# Reshaping a minibinder against a bacterial regulator

We began with a helical minibinder of 77 residues that had no reliably predicted position on its target, a bacterial transcriptional regulator of the Lrp/AsnC family.

Target: MMLARRKMRLGELADKVGLSPSPCLRRVKRLEREGYIEGYRAALRRDRVGLGFSVFVGVKIDGHANERALKFEEAINIMPEVIGCHLVSGEADYFLEVVVPDLEHYQRFLVGKLLSMPIVREVRSNIAIQTLKAGAPLPLAHLA

Starting binder: MSKEKLLKKGLKVFEKYLKKNPGISPRKAKLEKEMLEKTAKKGPKELVMFLLIIDFGSMTPEKIEKMDAFVEEIFNQ

Modelled complex:
Amino acid sequence: MMLARRKMRLGELADKVGLSPSPCLRRVKRLEREGYIEGYRAALRRDRVGLGFSVFVGVKIDGHANERALKFEEAINIMPEVIGCHLVSGEADYFLEVVVPDLEHYQRFLVGKLLSMPIVREVRSNIAIQTLKAGAPLPLAHLA
Amino acid sequence: MSKEKLLKKGLKVFEKYLKKNPGISPRKAKLEKEMLEKTAKKGPKELVMFLLIIDFGSMTPEKIEKMDAFVEEIFNQ
């Protein structure tokens, strides 16, 4: 049974596969224990909650000292504007996904939070001028 | 500066950006231009920030410290 049926409530799922709620709950708990399920959350529409401005951000930092890089990563993790952060290959060191209400908010984030960190050498920003695909489910066909 | 004059200057900077980036598709250029026009209606501060971001020059602490001079440079070229 694949939890890719994300709209289905636990009792509803049990009915569809002929299981009582208790056995279905046990199988869901196993998936959680084994780490297949990280959690549950609603998928919010960014435009309906006033967060219609997305920016993809490449960051170069100054230094090969692991301690400074870890402090940068900790700072990024507490920034609510940053919904994704990756250490990446290539010219940039980190790649961020930043979500804010508009360009003015992005400017305040960029200047006041990101460029204000002494370790940050360079930031390149790419505004998502049109979002064509978002929120797609994970492709699990390789598990068939 | 009037909104019409601001838009005219912003479009001149945008045309230079397109010439520096000939690989930009006509569809992408149109969408970027539409965003520029919308941003210009909000004011000069917003338009300048948009132009700084799309000019693919890296944003550094030095550029931020010299913001007023950079704004003048952009609009007087």
């Amino acid at each position: 049974m694949m939890l890719a049926r994300r709209k289905m409530r636990l009792g509803e799922l049990a009915d569809k596969v002929g299981l009582s709620p208790s056995p279905c709950l046990r199988r869901v708990k196993r998936l959680e224990r084994e780490g297949y399920i990280e959690g549950y959350r609603a998928a919010l529409r960014r435009d309906r909650v006033g967060l219609g401005f997305s920016v993809f951000v490449g960051v170069k930092i100054d230094g090969h000292a692991n301690e400074r890089a870890l402090k940068f990563e900790e700072a990024i993790n507490i920034m609510p504007e940053v919904i994704g952060c990756h250490l990446v290959s290539g010219e940039a060191d980190y790649f961020l996904e930043v979500v804010v209400p508009d360009l003015e908010h992005y400017q305040r984030f960029l200047v006041g939070k990101l460029l204000s960190m002494p370790i940050v050498r360079e930031v390149r920003s790419n505004i998502a001028i049109q979002t064509l695909k978002a929120g797609a489910p994970l492709p699990l066909a390789h598990l068939a | 500066m009037s909104k019409e004059k601001l838009l005219k200057k912003g479009l001149k900077v945008f045309e230079k950006y397109l010439k520096k980036n000939p690989g930009i598709s006509p569809r992408k250029a149109k969408l970027e231009k539409e965003m520029l026009e919308k941003t210009a209606k909000k004011g000069p501060k917003e338009l300048v920030m948009f132009l700084l971001i799309i000019d693919f020059g890296s944003m550094t602490p030095e550029k931020i410290e010299k913001m007023d001079a950079f704004v003048e440079e952009i609009f007087n070229q």

Every structure, and every verdict on binding, came from computation rather than experiment. Each mutant was built on the best design so far, the baseline, and compared with it.

## 1. Position 56

We evaluated phenylalanine 56 to isoleucine, in the binder's third helix, and predicted binding stayed about level. The baseline had no dependable placement, and the isoleucine only grazed target Arg124. Phenylalanine stayed.

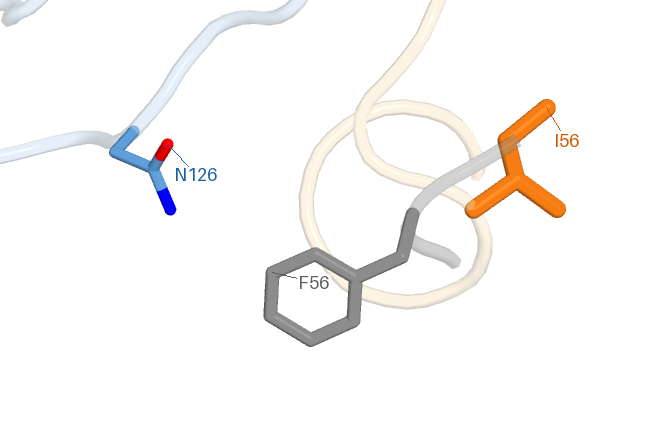
Phenylalanine 56 to isoleucine near target Asn126, with the old side chain gray, the new one orange and target residues blue. Only one of the repeated predictions is pictured each time, with dashes for its possible hydrogen bonds; the description keeps to bonds found in a majority of the models.

## 2. Position 64

Versus the baseline, isoleucine 64 to leucine was predicted to bind about equally well. This fourth-helix leucine rested against target Val111, but exchanging such similar hydrophobic side chains brought no clear benefit, and isoleucine remained.

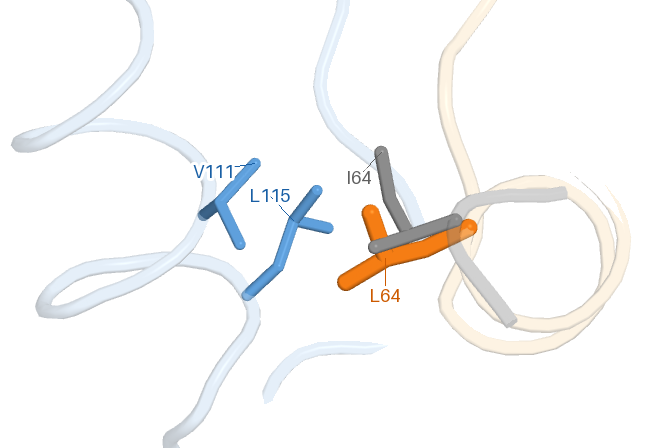
Isoleucine 64 to leucine, with target Val111 and Leu115.

## 3. Position 58

For serine 58 to lysine, in the loop after the third helix, the model expected binding to hold. Neither version docked convincingly, leaving no contacts to interpret. The baseline stood.

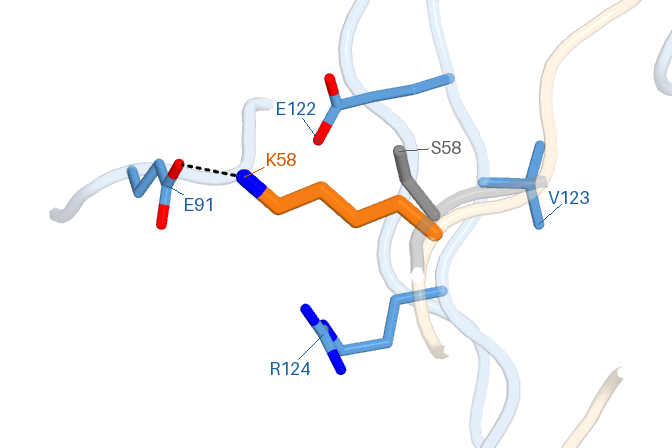
Serine 58 to lysine, with target Glu91, Glu122 and Arg124.

## 4. Position 49

With methionine 49 to asparagine, predicted affinity was roughly maintained. The binder's placement remained uncertain with this smaller, polar residue in its third helix, and methionine was retained.

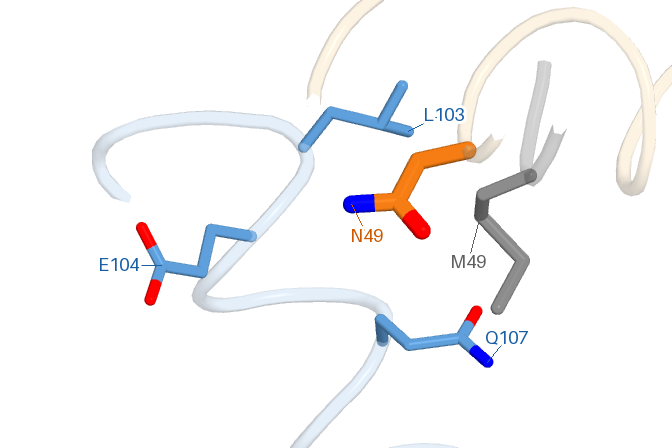
Methionine 49 to asparagine, with target Leu103, Glu104 and Gln107.

## 5. Position 59

With methionine 59 to phenylalanine, the binder's modelled hold on the target was stronger. Now the complex had a credible arrangement: this loop residue lay against target Leu110 and made a backbone-to-backbone hydrogen bond with target Val123. A rigid ring on a hydrophobic helix face may have anchored the loop beside the target's strand. This became the baseline.

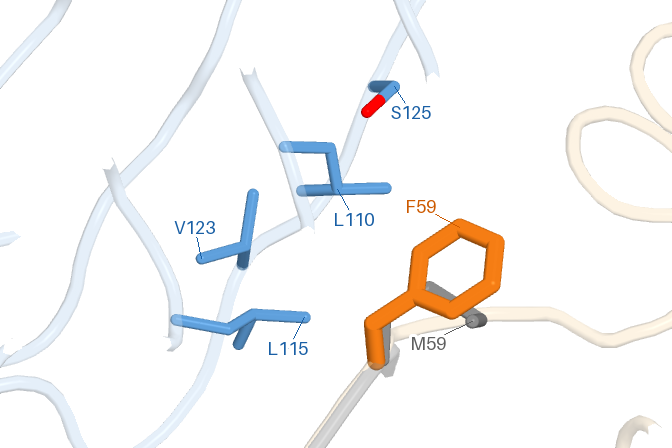
Methionine 59 to phenylalanine, with target Leu110, Leu115, Val123 and Ser125.

## 6. Position 46

We evaluated glutamate 46 to methionine, in the third helix, and computed binding was about the same. Glutamate had hydrogen-bonded to the backbone of target Leu103 and Glu104, while sitting near the like-charged Asp102. Methionine instead nestled against target Leu103, Glu104 and Gln107, and binder Met49 lost contact with target Tyr106. Gains and losses perhaps cancelled, and the baseline stood.

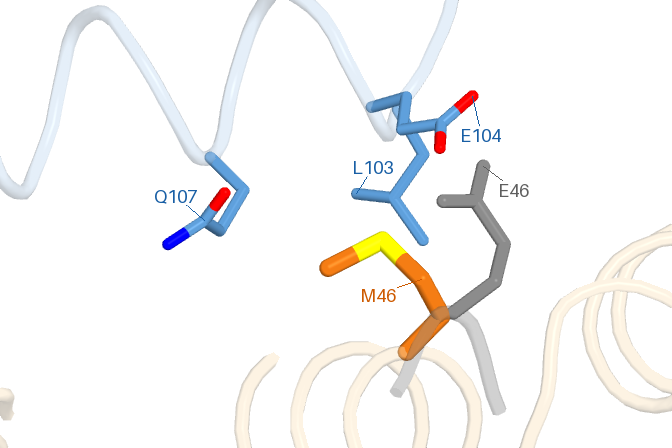
Glutamate 46 to methionine, with target Leu103, Glu104 and Gln107, and the old binder superimposed on the new placement.

## 7. Position 58

Versus the baseline, serine 58 to arginine was predicted to be the weaker binder. Serine had hydrogen-bonded to target Glu122 and touched Arg124. With arginine the complex lost its reliable placement, so no particular contact could be blamed. Serine stayed.

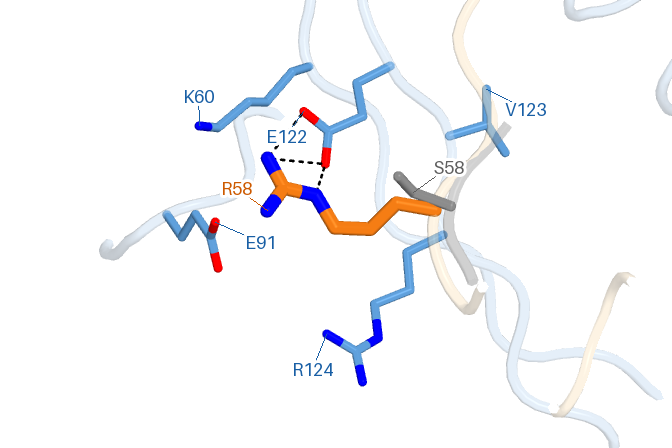
Serine 58 to arginine, with target Lys60, Glu91, Glu122 and Arg124.

## 8. Position 61

For proline 61 to arginine, in the fourth helix, the model expected binding to rise. Proline had only brushed target Val120 and Arg121. Arginine leaned on target Pro118 and hydrogen-bonded to the backbone of Met117, Pro118 and Val120. Its several hydrogen-bond donors probably suited the exposed carbonyls of that target loop. We carried it forward.

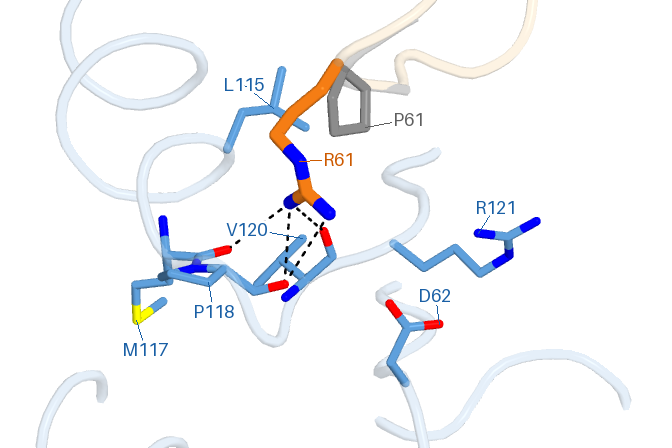
Proline 61 to arginine, with target Met117, Pro118, Val120 and Arg121.

## 9. Position 56

With phenylalanine 56 to aspartate, predicted affinity increased. The ring had made no lasting target contact, whereas Asp56 hydrogen-bonded through its backbone to target Arg124. Binder Gly57 paired backbones with target Ser125, and binder Arg61 reached target Leu115. Meanwhile, binder Glu46 left target Leu103 and the repulsive Asp102. The benefit may have come from this wider resettling, and the mutant became the baseline.

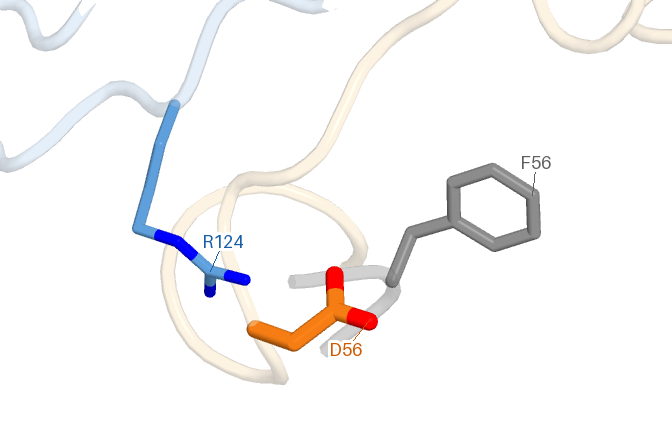
Phenylalanine 56 to aspartate, with target Arg124, and the old binder superimposed on the new placement.

## 10. Positions 32 and 57

With glutamate 32 to aspartate and glycine 57 to tryptophan, the modelled hold was weaker. In the binder's second helix, the shorter Asp32 scarcely reached target Ile129, and Met35 lost that contact. In the loop, tryptophan gave up glycine's backbone bond to target Ser125. Binder Asp56 gained a salt bridge to target Arg124, evidently not enough. The bulky ring may have disturbed backbone pairing, though neither substitution was tested alone. Both were dropped.

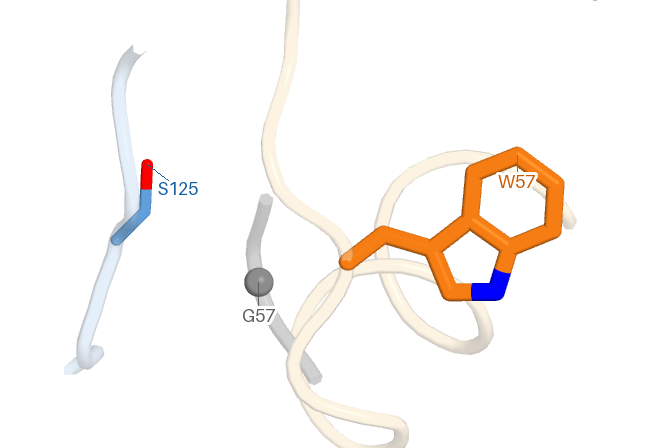
Glycine 57 to tryptophan, with target Ser125.

## 11. Positions 49 and 58

We evaluated methionine 49 to phenylalanine with serine 58 to arginine, and predicted binding was stronger. Phe49 kept methionine's contacts with target Leu103, Gln107 and Leu110, and added Tyr106. Arg58 replaced serine's hydrogen bond to target Glu122 with a salt bridge, despite the positive Arg124 nearby. Binder Ile53 and Asp56 lost some contacts.

Notice that this same arginine had fared worse on an earlier baseline. Its surroundings may have mattered, or the phenylalanine may have carried the pair. Both were kept.

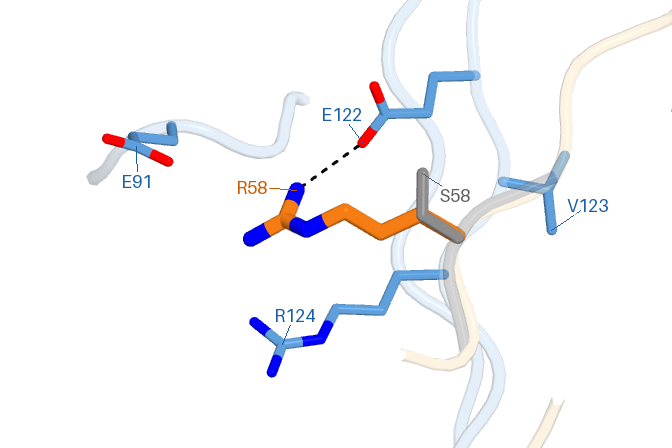
Serine 58 to arginine, with target Glu91, Glu122 and Arg124.

## 12. Positions 34 and 46

Versus the baseline, glutamate 34 to lysine with glutamate 46 to methionine was predicted to be the stronger binder. Position 34, in the second helix, had no persistent target contact either way. Methionine removed a negative charge beside target Glu104 and fitted against Leu103, Glu104 and Gln107, while binder Lys42 gained a salt bridge to that glutamate. Relieved repulsion was a plausible cause, but methionine alone had earlier made little difference, so the credit remained with the pair. Both went forward.

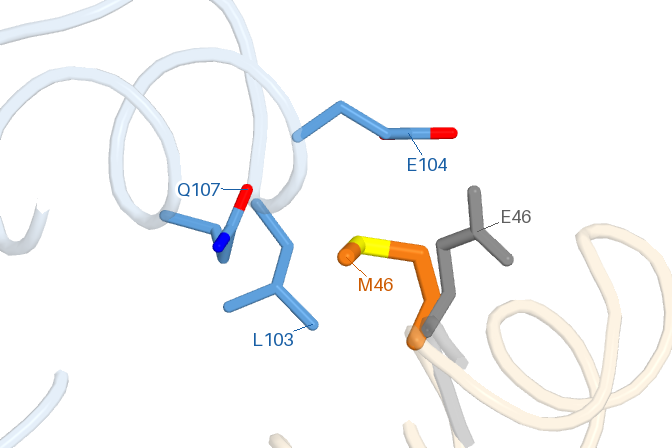
Glutamate 46 to methionine, with target Leu103, Glu104 and Gln107.

## 13. Positions 42 and 50

For lysine 42 to asparagine with phenylalanine 50 to tyrosine, the model expected binding to hold. Asparagine, in the second helix, forfeited the salt bridge to target Glu104. Tyrosine, in the third, preserved the ring's contacts with target Leu103 and Ile127. The bridge seemed dispensable, and the baseline stood.

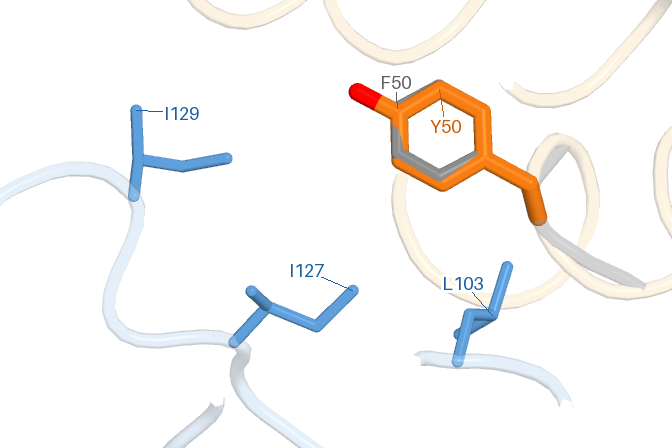
Phenylalanine 50 to tyrosine, with target Leu103, Ile127 and Ile129.

## 14. Positions 31 and 46

With leucine 31 to arginine and methionine 46 to leucine, predicted affinity was roughly maintained. Leu31, in the second helix, had touched target Gln130; arginine added a hydrogen bond to it and reached Ile129. Leu46 met the same target residues as methionine, suggesting that either hydrophobic chain fitted. Binder Lys42 again lost its salt bridge. Neither substitution was kept.

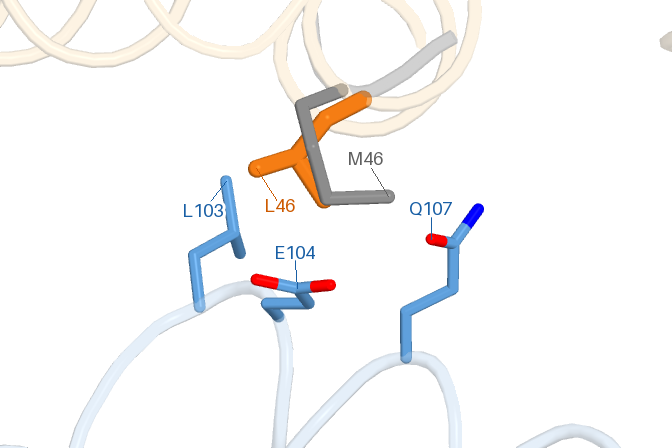
Methionine 46 to leucine, with target Leu103, Glu104 and Gln107.

## 15. Position 27

With arginine 27 to alanine, the modelled hold was essentially unchanged. Shortening this second-helix residue removed a hydrogen bond to target Gln130, which probably contributed little, as is common for bonds competing with water. The baseline kept its arginine.

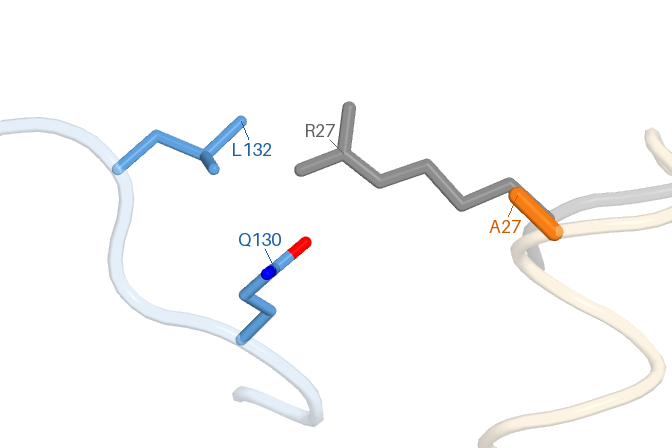
Arginine 27 to alanine, with target Gln130 and Leu132.

## 16. Position 61

We evaluated arginine 61 to glycine, and computed binding was weaker. Arginine had by now been hydrogen-bonding to the backbone of target Leu115, Met117 and Val120, despite the like-charged Arg121 nearby. Glycine only skimmed Leu115, and binder Lys42 also lost its bridge. The missing backbone bonds were the likeliest cause, and arginine stayed.

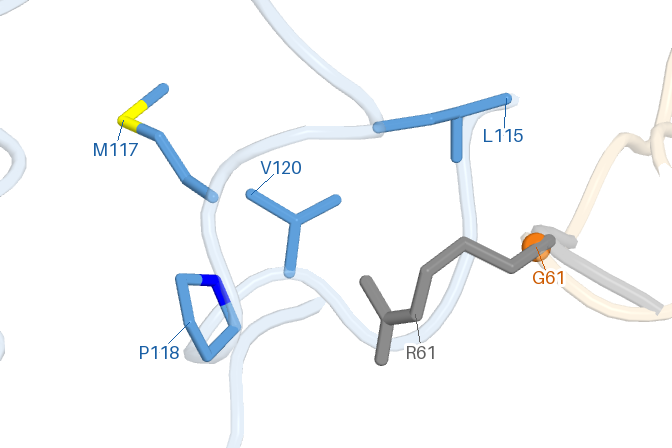
Arginine 61 to glycine, with target Leu115, Met117, Pro118 and Val120.

## 17. Positions 58 and 61

Versus the baseline, arginine 58 to glutamine with arginine 61 to isoleucine was predicted to be the weaker binder. Glutamine still lay against target Glu122 and Arg124, but lacked arginine's salt bridges to Glu91 and Glu122. Isoleucine hardly met target Leu115, and its side chain could donate no hydrogen bonds. Either loss could have mattered, and both arginines were retained.

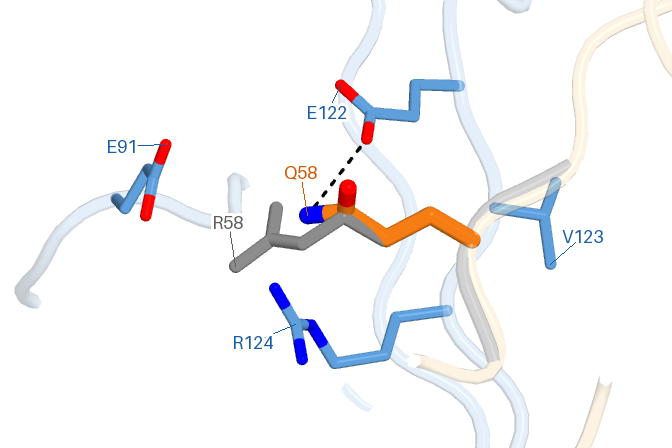
Arginine 58 to glutamine, with target Glu91, Glu122 and Arg124.

## 18. Positions 53 and 58

For isoleucine 53 to alanine with arginine 58 to tyrosine, the model expected binding to fall. Alanine, in the third helix, largely withdrew from target Ile127, and binder Met35 lost target Ile127 and Ile129. Tyrosine covered target Glu122 and Arg124 but made no salt bridges. Hydrophobic contact and charge pairing declined together, so their effects could not be separated. The baseline stood.

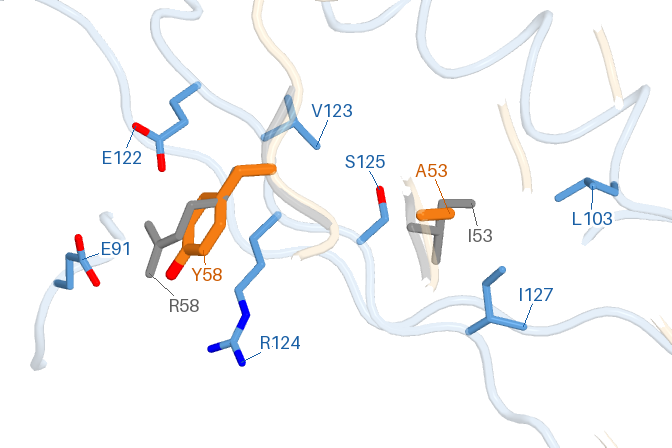
Isoleucine 53 to alanine and arginine 58 to tyrosine, with target Glu91, Glu122, Arg124 and Ile127.

## What the target favored

The best design was mutant 12, carrying Lys34, Met46, Phe49, Asp56, Arg58, Phe59 and Arg61. It had a confidently modelled interface and was predicted to bind far better than the starting design.

Final binder: MSKEKLLKKGLKVFEKYLKKNPGISPRKAKLEKKMLEKTAKKGPKMLVFFLLIIDDGRFTREKIEKMDAFVEEIFNQ

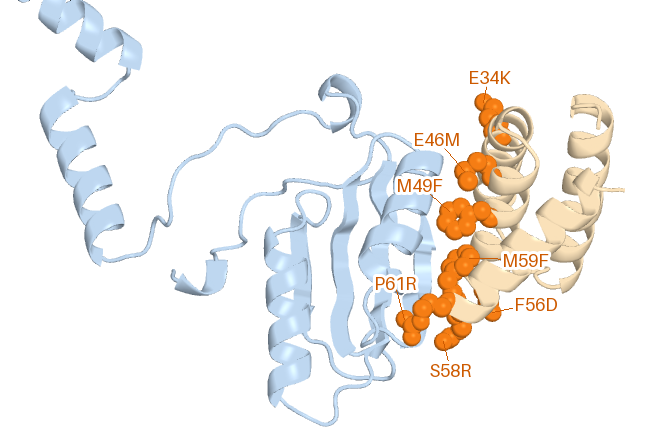
The final complex, with the target pale blue, the binder pale orange and side chains that differ from the start as orange spheres.

The predictions favored hydrophobic coverage of the target's helical face, from Leu103 to Leu115, by binder positions 46, 49, 59 and 64, with the clearest evidence for phenylalanine at 59. Binder Met35, Phe50 and Ile53 extended that coverage over target Ile127.

They also favored engaging the target's backbone. Binder Gly57 and Phe59 paired with the strand at Ser125 and Val123, helped perhaps by aspartate replacing the ring at 56. Position 61 needed a long hydrogen-bond donor, arginine, to reach the backbone from target Leu115 to Val120. Arginine at 58 suited target Glu91 and Glu122, but its support came only from paired substitutions, and alone it had fared worse.

The polar contacts of binder positions 27 and 42 looked optional. The predictions argued most directly against removing Arg61 and, more tentatively, against bulk at 57, trimming Ile53, or leaving a negative charge at 46 beside target Glu104.